A binder of GrlR, a negative regulator of type III secretion, here from an unclassified Candidatus Kentron, faces a problem of mixed chemistry. The site places charged side chains beside aromatic and aliphatic ones, on both strands and loops. Covering the nonpolar surface also strips water from nearby charges and backbone groups, which then need new partners. The complexes described here are computer models, and every binding outcome is a prediction drawn from them.

The target sequence is MSNILNGLWTVAFETTMDRYGRGVVVIDNDRVLGGDAGYYYSGTCHITENKLDIDLMIIRYSPNDISVFGNLDHFQLKINGQFDEREFTAIGNIPDIPEISDMGIIIRGTKKEDLA

The starting binder, a nanobody, is QVQLVESGGGLVQAGGSLRLSCAASGRIPSTYEVGWFRQAPGKEREFVAVVKWSSGKTDYAHSVKGRFTISRDNAKNTVYLQMNSLKPEDTAVYYCAVLEGRTVFEYRAYWGQGTQVTVSS

Here is the predicted structure of the unmutated complex.
Amino acid sequence: MSNILNGLWTVAFETTMDRYGRGVVVIDNDRVLGGDAGYYYSGTCHITENKLDIDLMIIRYSPNDISVFGNLDHFQLKINGQFDEREFTAIGNIPDIPEISDMGIIIRGTKKEDLA
Amino acid sequence: QVQLVESGGGLVQAGGSLRLSCAASGRIPSTYEVGWFRQAPGKEREFVAVVKWSSGKTDYAHSVKGRFTISRDNAKNTVYLQMNSLKPEDTAVYYCAVLEGRTVFEYRAYWGQGTQVTVSS
């Protein structure tokens, strides 16, 4: 099934603790694949009108002897937001780690290339 | 390299209070966070509380929110953890850490030696 979000996207992450990060994702119909300097992302995308819902598994691939928040080698990231033209803005949540109380992630995406 | 020295641990009865201190021996970059983690025997080290060095913004684990307060004193290069309404399940070695952001999901942590907190029932 064709997805109007199909493409290569840059993403920017910001939390309420002023943590910032950037990554790249490819959206190919219902599949989302991407990564950053320490993690890769694999999951699914669903759209309804101008709303997007993305469900990602975030998985460490970088060798790293330092851990924050315990066993953060892999976790789920649920992303809910809206898209407009070639941009999206969304909120991310990490349901697998309930001990992180004020964790809110703002995610902004910009499409850089269409697929094929 | 920043060196971290924790103090203030000890034995306390349930319902009591303790105040932990963490003194840093070097400059902490303004974008870093400083926080407390704890490890009970046979368990993995878990997040307790963190403060952003520049802004003073804080975050807490759900299990301690409302009972523990993290604060910092930039002039003294020191971070504190006020622990109130202590429970036996708070028993652990408490570690101070300086946290360098690597990604939005990950820090590189520079750990102190730890201080024991024991809460008797």

Residues are numbered sequentially along each chain, without an antibody numbering scheme. At the outset, the binder's CDR1 and CDR2 meet target M17, D18 and R19, its CDR3 reaches target F13, Y39 and F75, and its framework rests against target V68 and F69. All substitutions are in the binder. Each variant is made from and compared with the reference, the best design up to that point.

## Variant 1: T103Y and Y107R

With T103Y and Y107R in CDR3, predicted affinity is about unchanged, and the starting design remains the reference. Binder Y107 hydrogen-bonds to target R19 and lies against V68 and F69. Arginine brings a like charge near R19 but gains a backbone hydrogen bond with target I66, effects that may offset each other. Position 103 only grazes the target with either side chain.

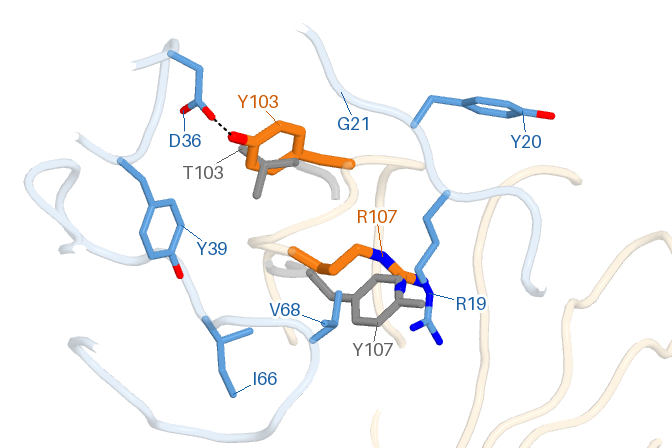
Y107R and T103Y near target R19, Y20, I66 and V68, with old side chains in gray, new ones in orange and target residues in blue. In every panel, a dashed line is a polar contact in that particular model; a bond that most other predictions lack is treated as absent in the text.

## Variant 2: E33D and K52R

E33D in CDR1 and K52R in CDR2 together give a poorer predicted binder. In the reference, binder E33 forms a salt bridge with target R19, while K52 lies along target M17 and hydrogen-bonds to its backbone. The variant cannot be placed reliably on the target. Both charges are conserved, so the shorter acid or the broader guanidinium may have unsuitable geometry.

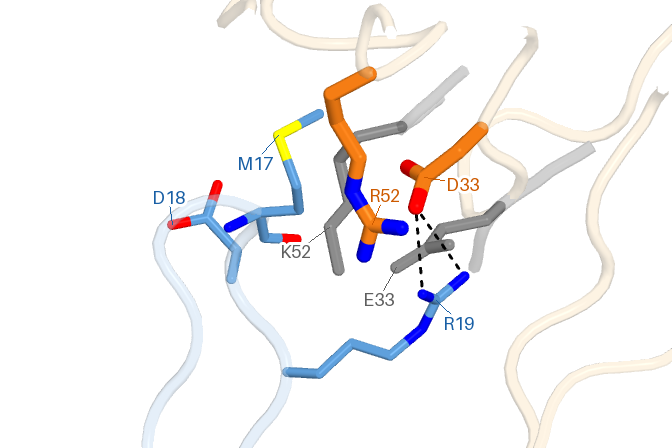
K52R and E33D beside target M17, D18 and R19.

## Variant 3: V104P and A109V

The CDR3 pair V104P and A109V is predicted to be damaging. Binder V104 sits against target F13 and R19, whereas A109 just brushes target I66. The model finds no dependable arrangement for the variant. Proline restricts the backbone and removes its amide hydrogen, which could distort the loop, although the added bulk at 109 may also contribute.

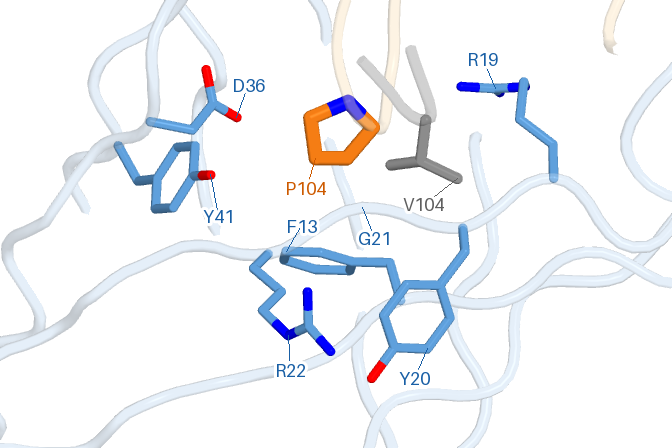
V104P with target F13, R19, Y20 and G21.

## Variant 4: E33L and K57S

Combining E33L with K57S in CDR2 lowers predicted affinity. Binder E33 pairs with target R19, and K57 pairs with target D18 while covering M17. Neither leucine nor serine can form a salt bridge, a plausible reason why the modeled complex becomes uncertain, but their effects cannot be separated.

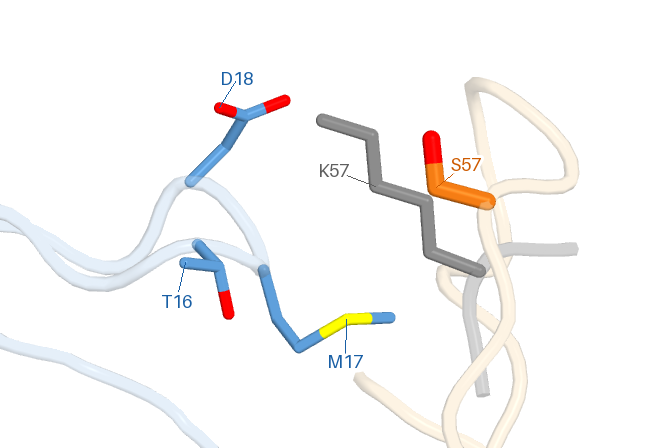
K57S beside target T16, M17 and D18.

## Variant 5: K57R

K57R alone is predicted to bind more weakly. Arginine could in principle keep the salt bridge to target D18, yet no convincing complex emerges. Positive charge is apparently not enough here: the slim, flexible lysine may fit beside target M17 and D18 in a way that a flat guanidinium cannot.

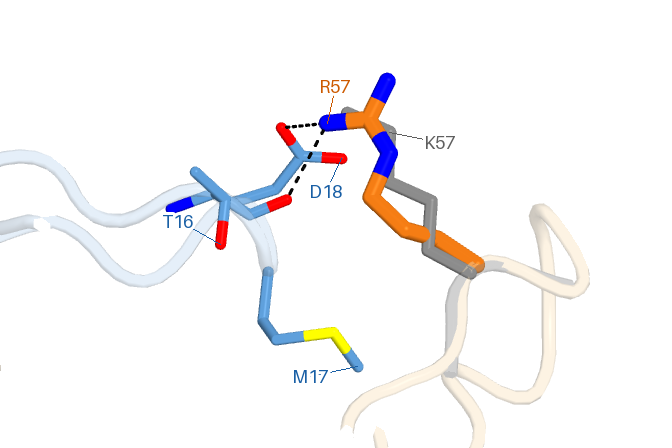
K57R beside target T16, M17 and D18.

## Variant 6: V50Y and T103S

The variant carrying V50Y in CDR2 and T103S is less likely to bind, by the model. Binder V50 lies at the margin of target M17 and R19, and T103 skims target Y20, D36, G38 and Y39. With the variant's placement unresolved, these slight contacts explain little. A tyrosine ring may crowd the space near R19.

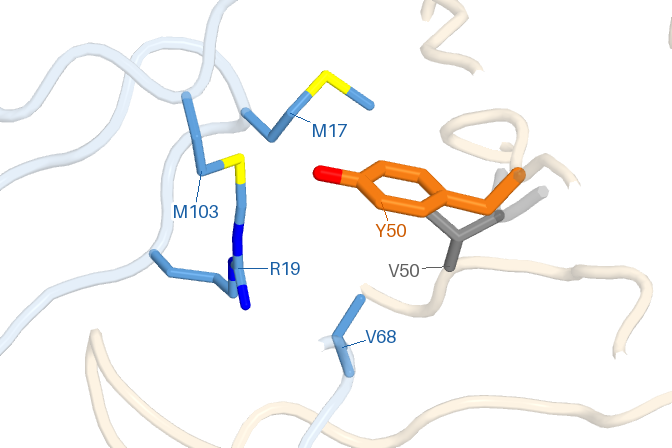
V50Y near target M17, R19 and V68.

## Variant 7: Y107Q

With Y107Q, predicted affinity is higher, and this variant becomes the reference. Tyrosine's hydrogen bond to target R19 and its close fit against V68 and F69 give way to light contact with target R19 and I66 through V68. Binder H62 also leaves target P98. Lost contacts do not explain the gain, but a slimmer polar side chain may let CDR3 settle more easily against the target loop.

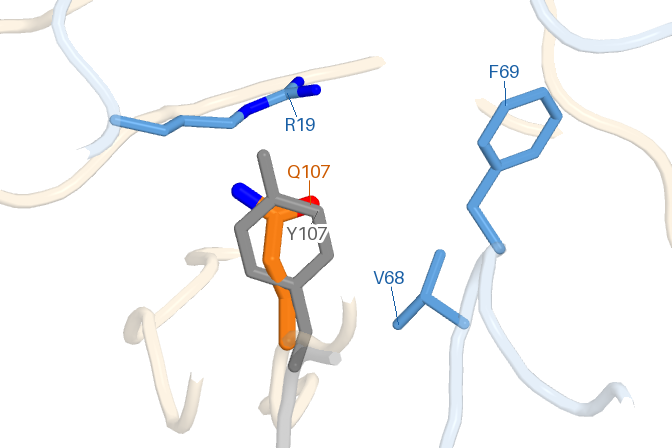
Y107Q among target R19, V68 and F69.

## Variant 8: K57N and Q107E

K57N with Q107E is predicted to be severely damaging, and the new reference stands. Asparagine cannot reproduce the salt bridge from binder K57 to target D18. Glutamate keeps glutamine's shape but carries a charge toward target I66 and V68, where burial could be costly despite the nearby R19. The variant has no trustworthy docking, so either substitution could be responsible.

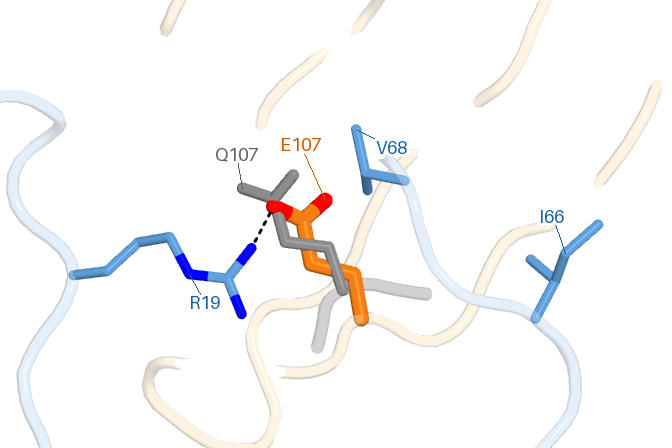
Q107E near target R19, I66 and V68.

## Variant 9: K57W and Q107Y

Introducing K57W and Q107Y produces a much poorer predicted binder, whose position on the target is uncertain. Tryptophan puts a large neutral ring where lysine pairs with target D18, and tyrosine reverses the favorable change of variant 7. Both probably count against it.

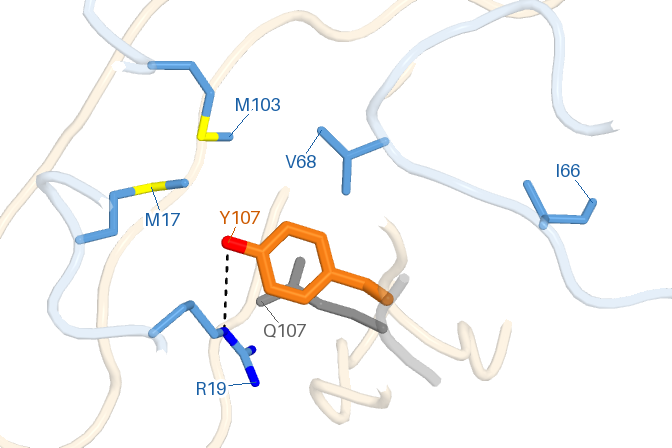
Q107Y with target M17, R19, I66 and V68.

## Variant 10: E33T and T58G

For E33T with T58G in CDR2, predicted affinity is far lower. Threonine lacks the charge and reach with which binder E33 engages target R19. T58 hardly meets target M17, but glycine could loosen the strand next to binder K57. The model offers no reliable complex in which to test either idea.

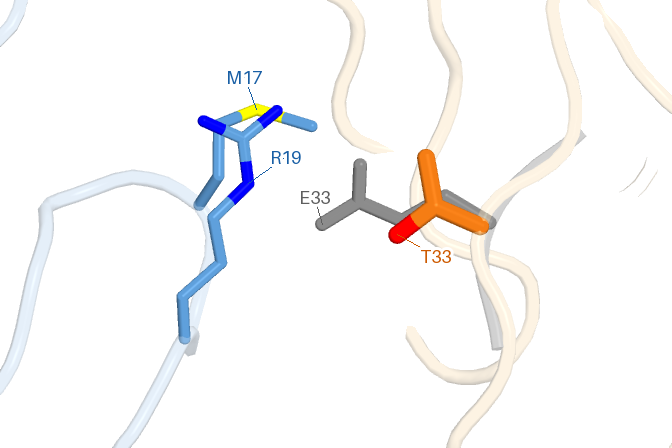
E33T near target M17 and R19, with the variant laid onto the earlier design's pose.

## Variant 11: D59S and T103V

D59S in CDR2 and T103V together are predicted to weaken binding. Binder D59 rests on target M17, and T103 lightly meets target D36, G38 and Y39. Serine removes a charge and valine a hydroxyl, so polar interactions may suffer at either place. The variant's orientation is too uncertain to say which.

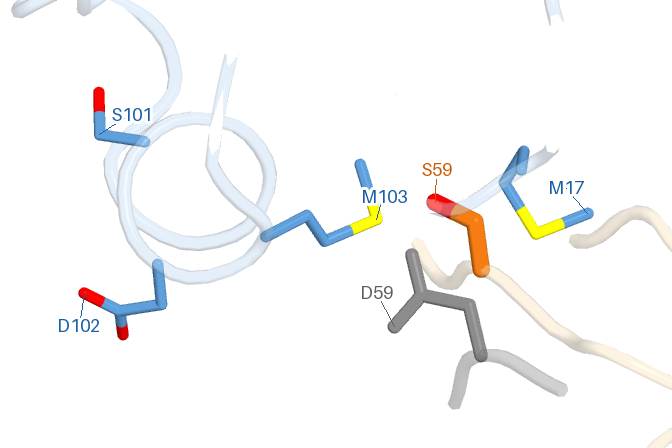
D59S near target M17, S101, D102 and M103.

## Variant 12: T58Y and E106S

T58Y with E106S in CDR3 is predicted to be advantageous, and both are carried into the next reference. Position 58 stays at the fringe of target M17. Binder E106 has a salt bridge to target R60 and a hydrogen bond to N64, which serine gives up to sit against target Y39.

Elsewhere, binder F37 gains contact with target I66, F47 with target V68, and R102 with target D65. The smaller residue at 106 may allow this closer seating, though the tyrosine's share is unknown.

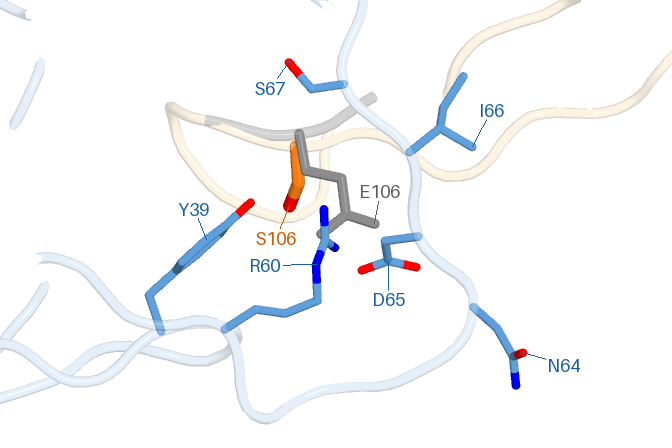
E106S among target Y39, R60, N64 and D65.

## Variant 13: R102I and Q107Y

The CDR3 combination R102I and Q107Y is a poorer predicted binder. Isoleucine still touches target D65 but forfeits arginine's salt bridge. In the current reference, binder Q107 hydrogen-bonds to the backbone of target I66 and V68. Tyrosine keeps the I66 bond and covers both residues, while binder F37 and F47 lose their hold on them. New hydrogen bonds from binder E44 to target N71 and from F105 to target V68 apparently do not compensate.

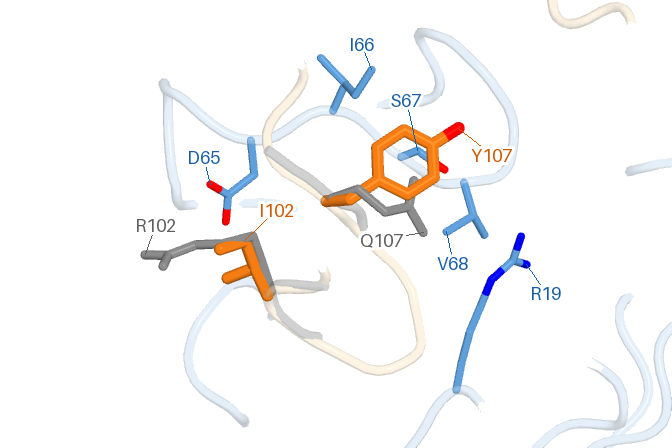
Q107Y and R102I beside target R19, D65, I66 and V68.

## Variant 14: Y32N and Q107Y

Predicted affinity falls when Y32N in CDR1 accompanies Q107Y. Position 32 has no lasting contact with the target before or after. Y107 again loses glutamine's bond to the target V68 backbone, and binder F37 and F47 again part from the I66 and V68 patch. The repetition suggests that the ring competes with the framework for this surface, although an indirect effect of Y32N remains possible.

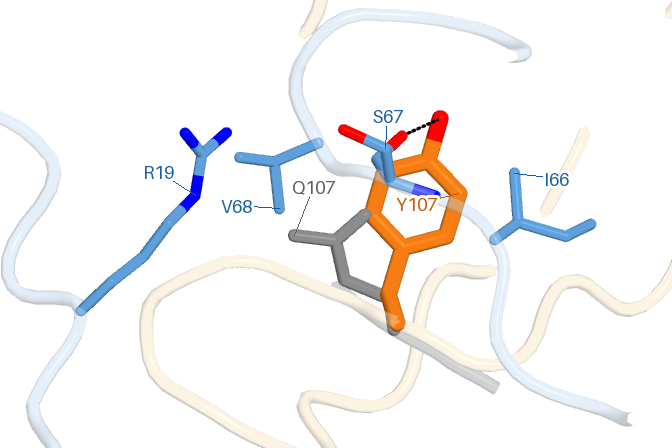
Q107Y beside target R19, I66, S67 and V68.

## Variant 15: G101D and Q107Y

With G101D in CDR3 and Q107Y, the binder is predicted to bind far more weakly. G101 makes no persistent contact, and aspartate only brushes target R19. Y107 hydrogen-bonds to R19, but the same framework contacts disappear. The contacts do not explain the size of the drop, which may reflect the loop's loss of a flexible glycine.

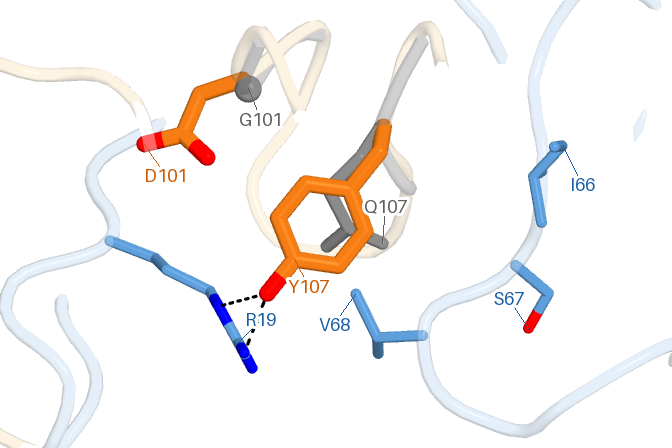
Q107Y and G101D near target R19, I66 and V68.

## Variant 16: D59I and S106L

D59I with S106L is much less likely to bind, by the model. Isoleucine extends the contact at 59 from target M17 to M103. Leucine spreads from target Y39 to G38, R60, D65 and I66, and binder K65 gains a salt bridge to target D102.

However, binder K52, F105 and Q107 lose hydrogen bonds to target D18, S67 and V68, respectively. The added nonpolar bulk seems to enlarge the contact at the expense of polar alignment.

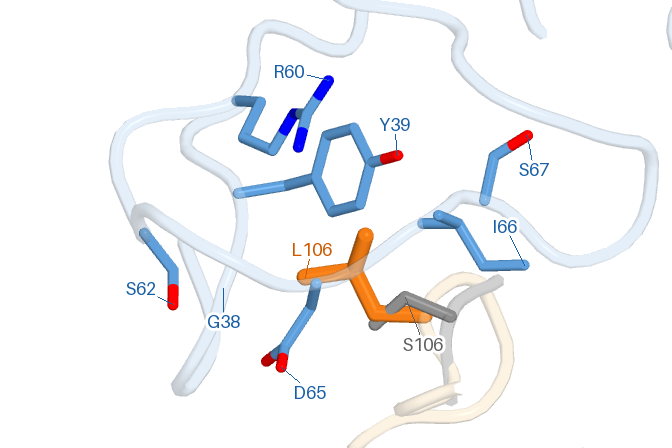
S106L among target G38, Y39, R60, D65 and I66.

## Variant 17: T103S and Q107Y

Pairing T103S with Q107Y lowers predicted affinity sharply. Binder T103 now sits against target D36, which serine only skims, and binder V104 loses contact with target Y20. Tyrosine once more covers target V68 as binder F37 and F47 withdraw from it. Threonine's methyl group may help seat the loop, and its removal could compound the cost of the ring.

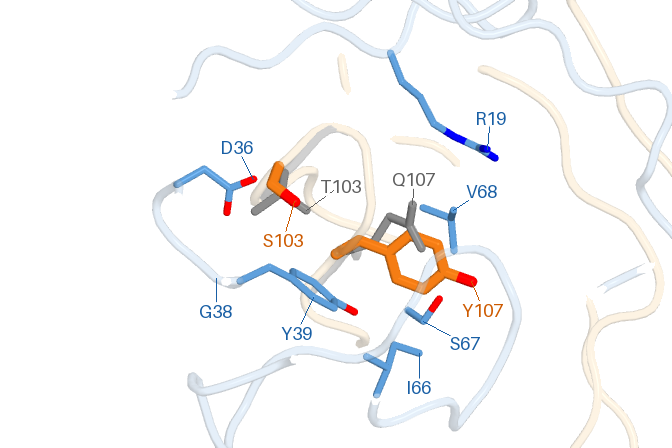
Q107Y and T103S with target D36, Y39, I66 and V68.

## Variant 18: Y58E and R102I

Y58E with R102I is predicted to bind more tightly and becomes the reference. Position 58 remains marginal to target M17, and I102 keeps contact with target D65 without the salt bridge. Binder D59 now pairs with target R19, while V104 gains contact with target T15 and a backbone hydrogen bond with Y20. Binder F37 leaves target V68, and F105 leaves target I58.

The gain may come from this reseating, with neither substitution isolated. Since R102I also appears in variant 13, the decline there more plausibly reflects Q107Y.

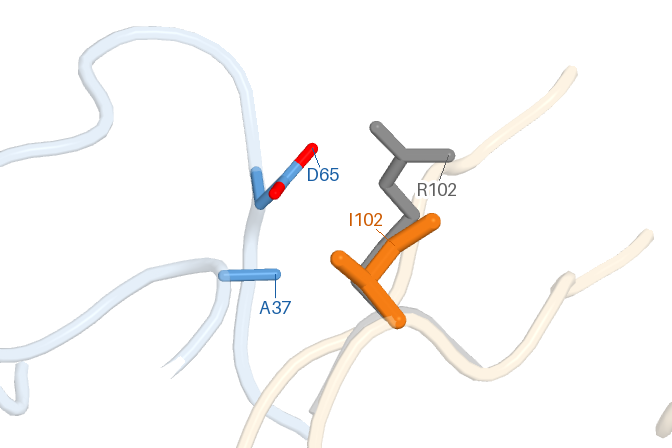
R102I beside target A37 and D65.

## Variant 19: E33W and V50L

E33W together with V50L is predicted to be highly damaging, and neither is retained. Tryptophan cannot replace the salt bridge from binder E33 to target R19, and leucine adds bulk where V50 narrowly meets target M17 and R19. The model cannot settle on a complex, which is consistent with lost charge pairing, crowding or both.

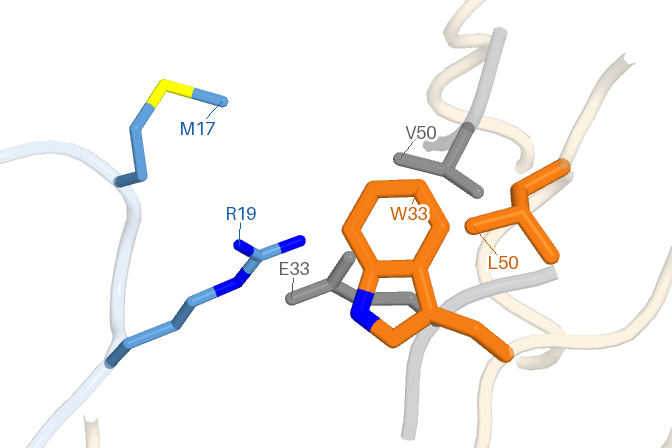
E33W and V50L beside target M17 and R19.

## What the target asks of a binder

The best design is variant 18, which differs from the start by T58E, R102I, E106S and Y107Q. Its predicted affinity is far higher than the starting design's, and its interface is modeled with confidence.

Its sequence is QVQLVESGGGLVQAGGSLRLSCAASGRIPSTYEVGWFRQAPGKEREFVAVVKWSSGKEDYAHSVKGRFTISRDNAKNTVYLQMNSLKPEDTAVYYCAVLEGITVFSQRAYWGQGTQVTVSS

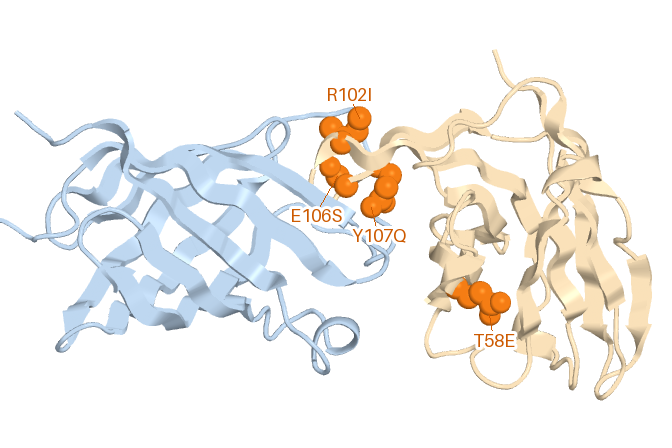
The final complex, with the target in pale blue, the binder in pale orange and side chains that differ from the start as orange spheres.

Around target M17, D18 and R19, the predictions favor charges of the right length and shape. Binder E33 and D59 pair with R19, K57 pairs with D18, and K52 hydrogen-bonds to the M17 backbone. Every variant that alters these positions fares worse, though only K57R is tested alone.

In CDR3, the favored design has T103 against target D36 and A37, a compact V104 bonded through its backbone to target Y20, and an aromatic F105 among target Y39, F75, I94 and I105. Along target D65 to V68, the predictions favor a small serine at 106 and a neutral glutamine at 107 that hydrogen-bonds to the target backbone. This appears to leave room for binder F37, A109 and W111 on I66 and for F47 on V68, while binder R108 pairs with D65.

The models argue against tyrosine at 107 and, less directly, against bulk at 50 or 106, proline at 104 and replacement of G101 or T103 by aspartate or serine, respectively. The salt bridges from binder positions 102 and 106 appear dispensable. On this site, the predictions favor side chains that let backbone hydrogen bonds and nonpolar contacts form together over those that simply cover more surface.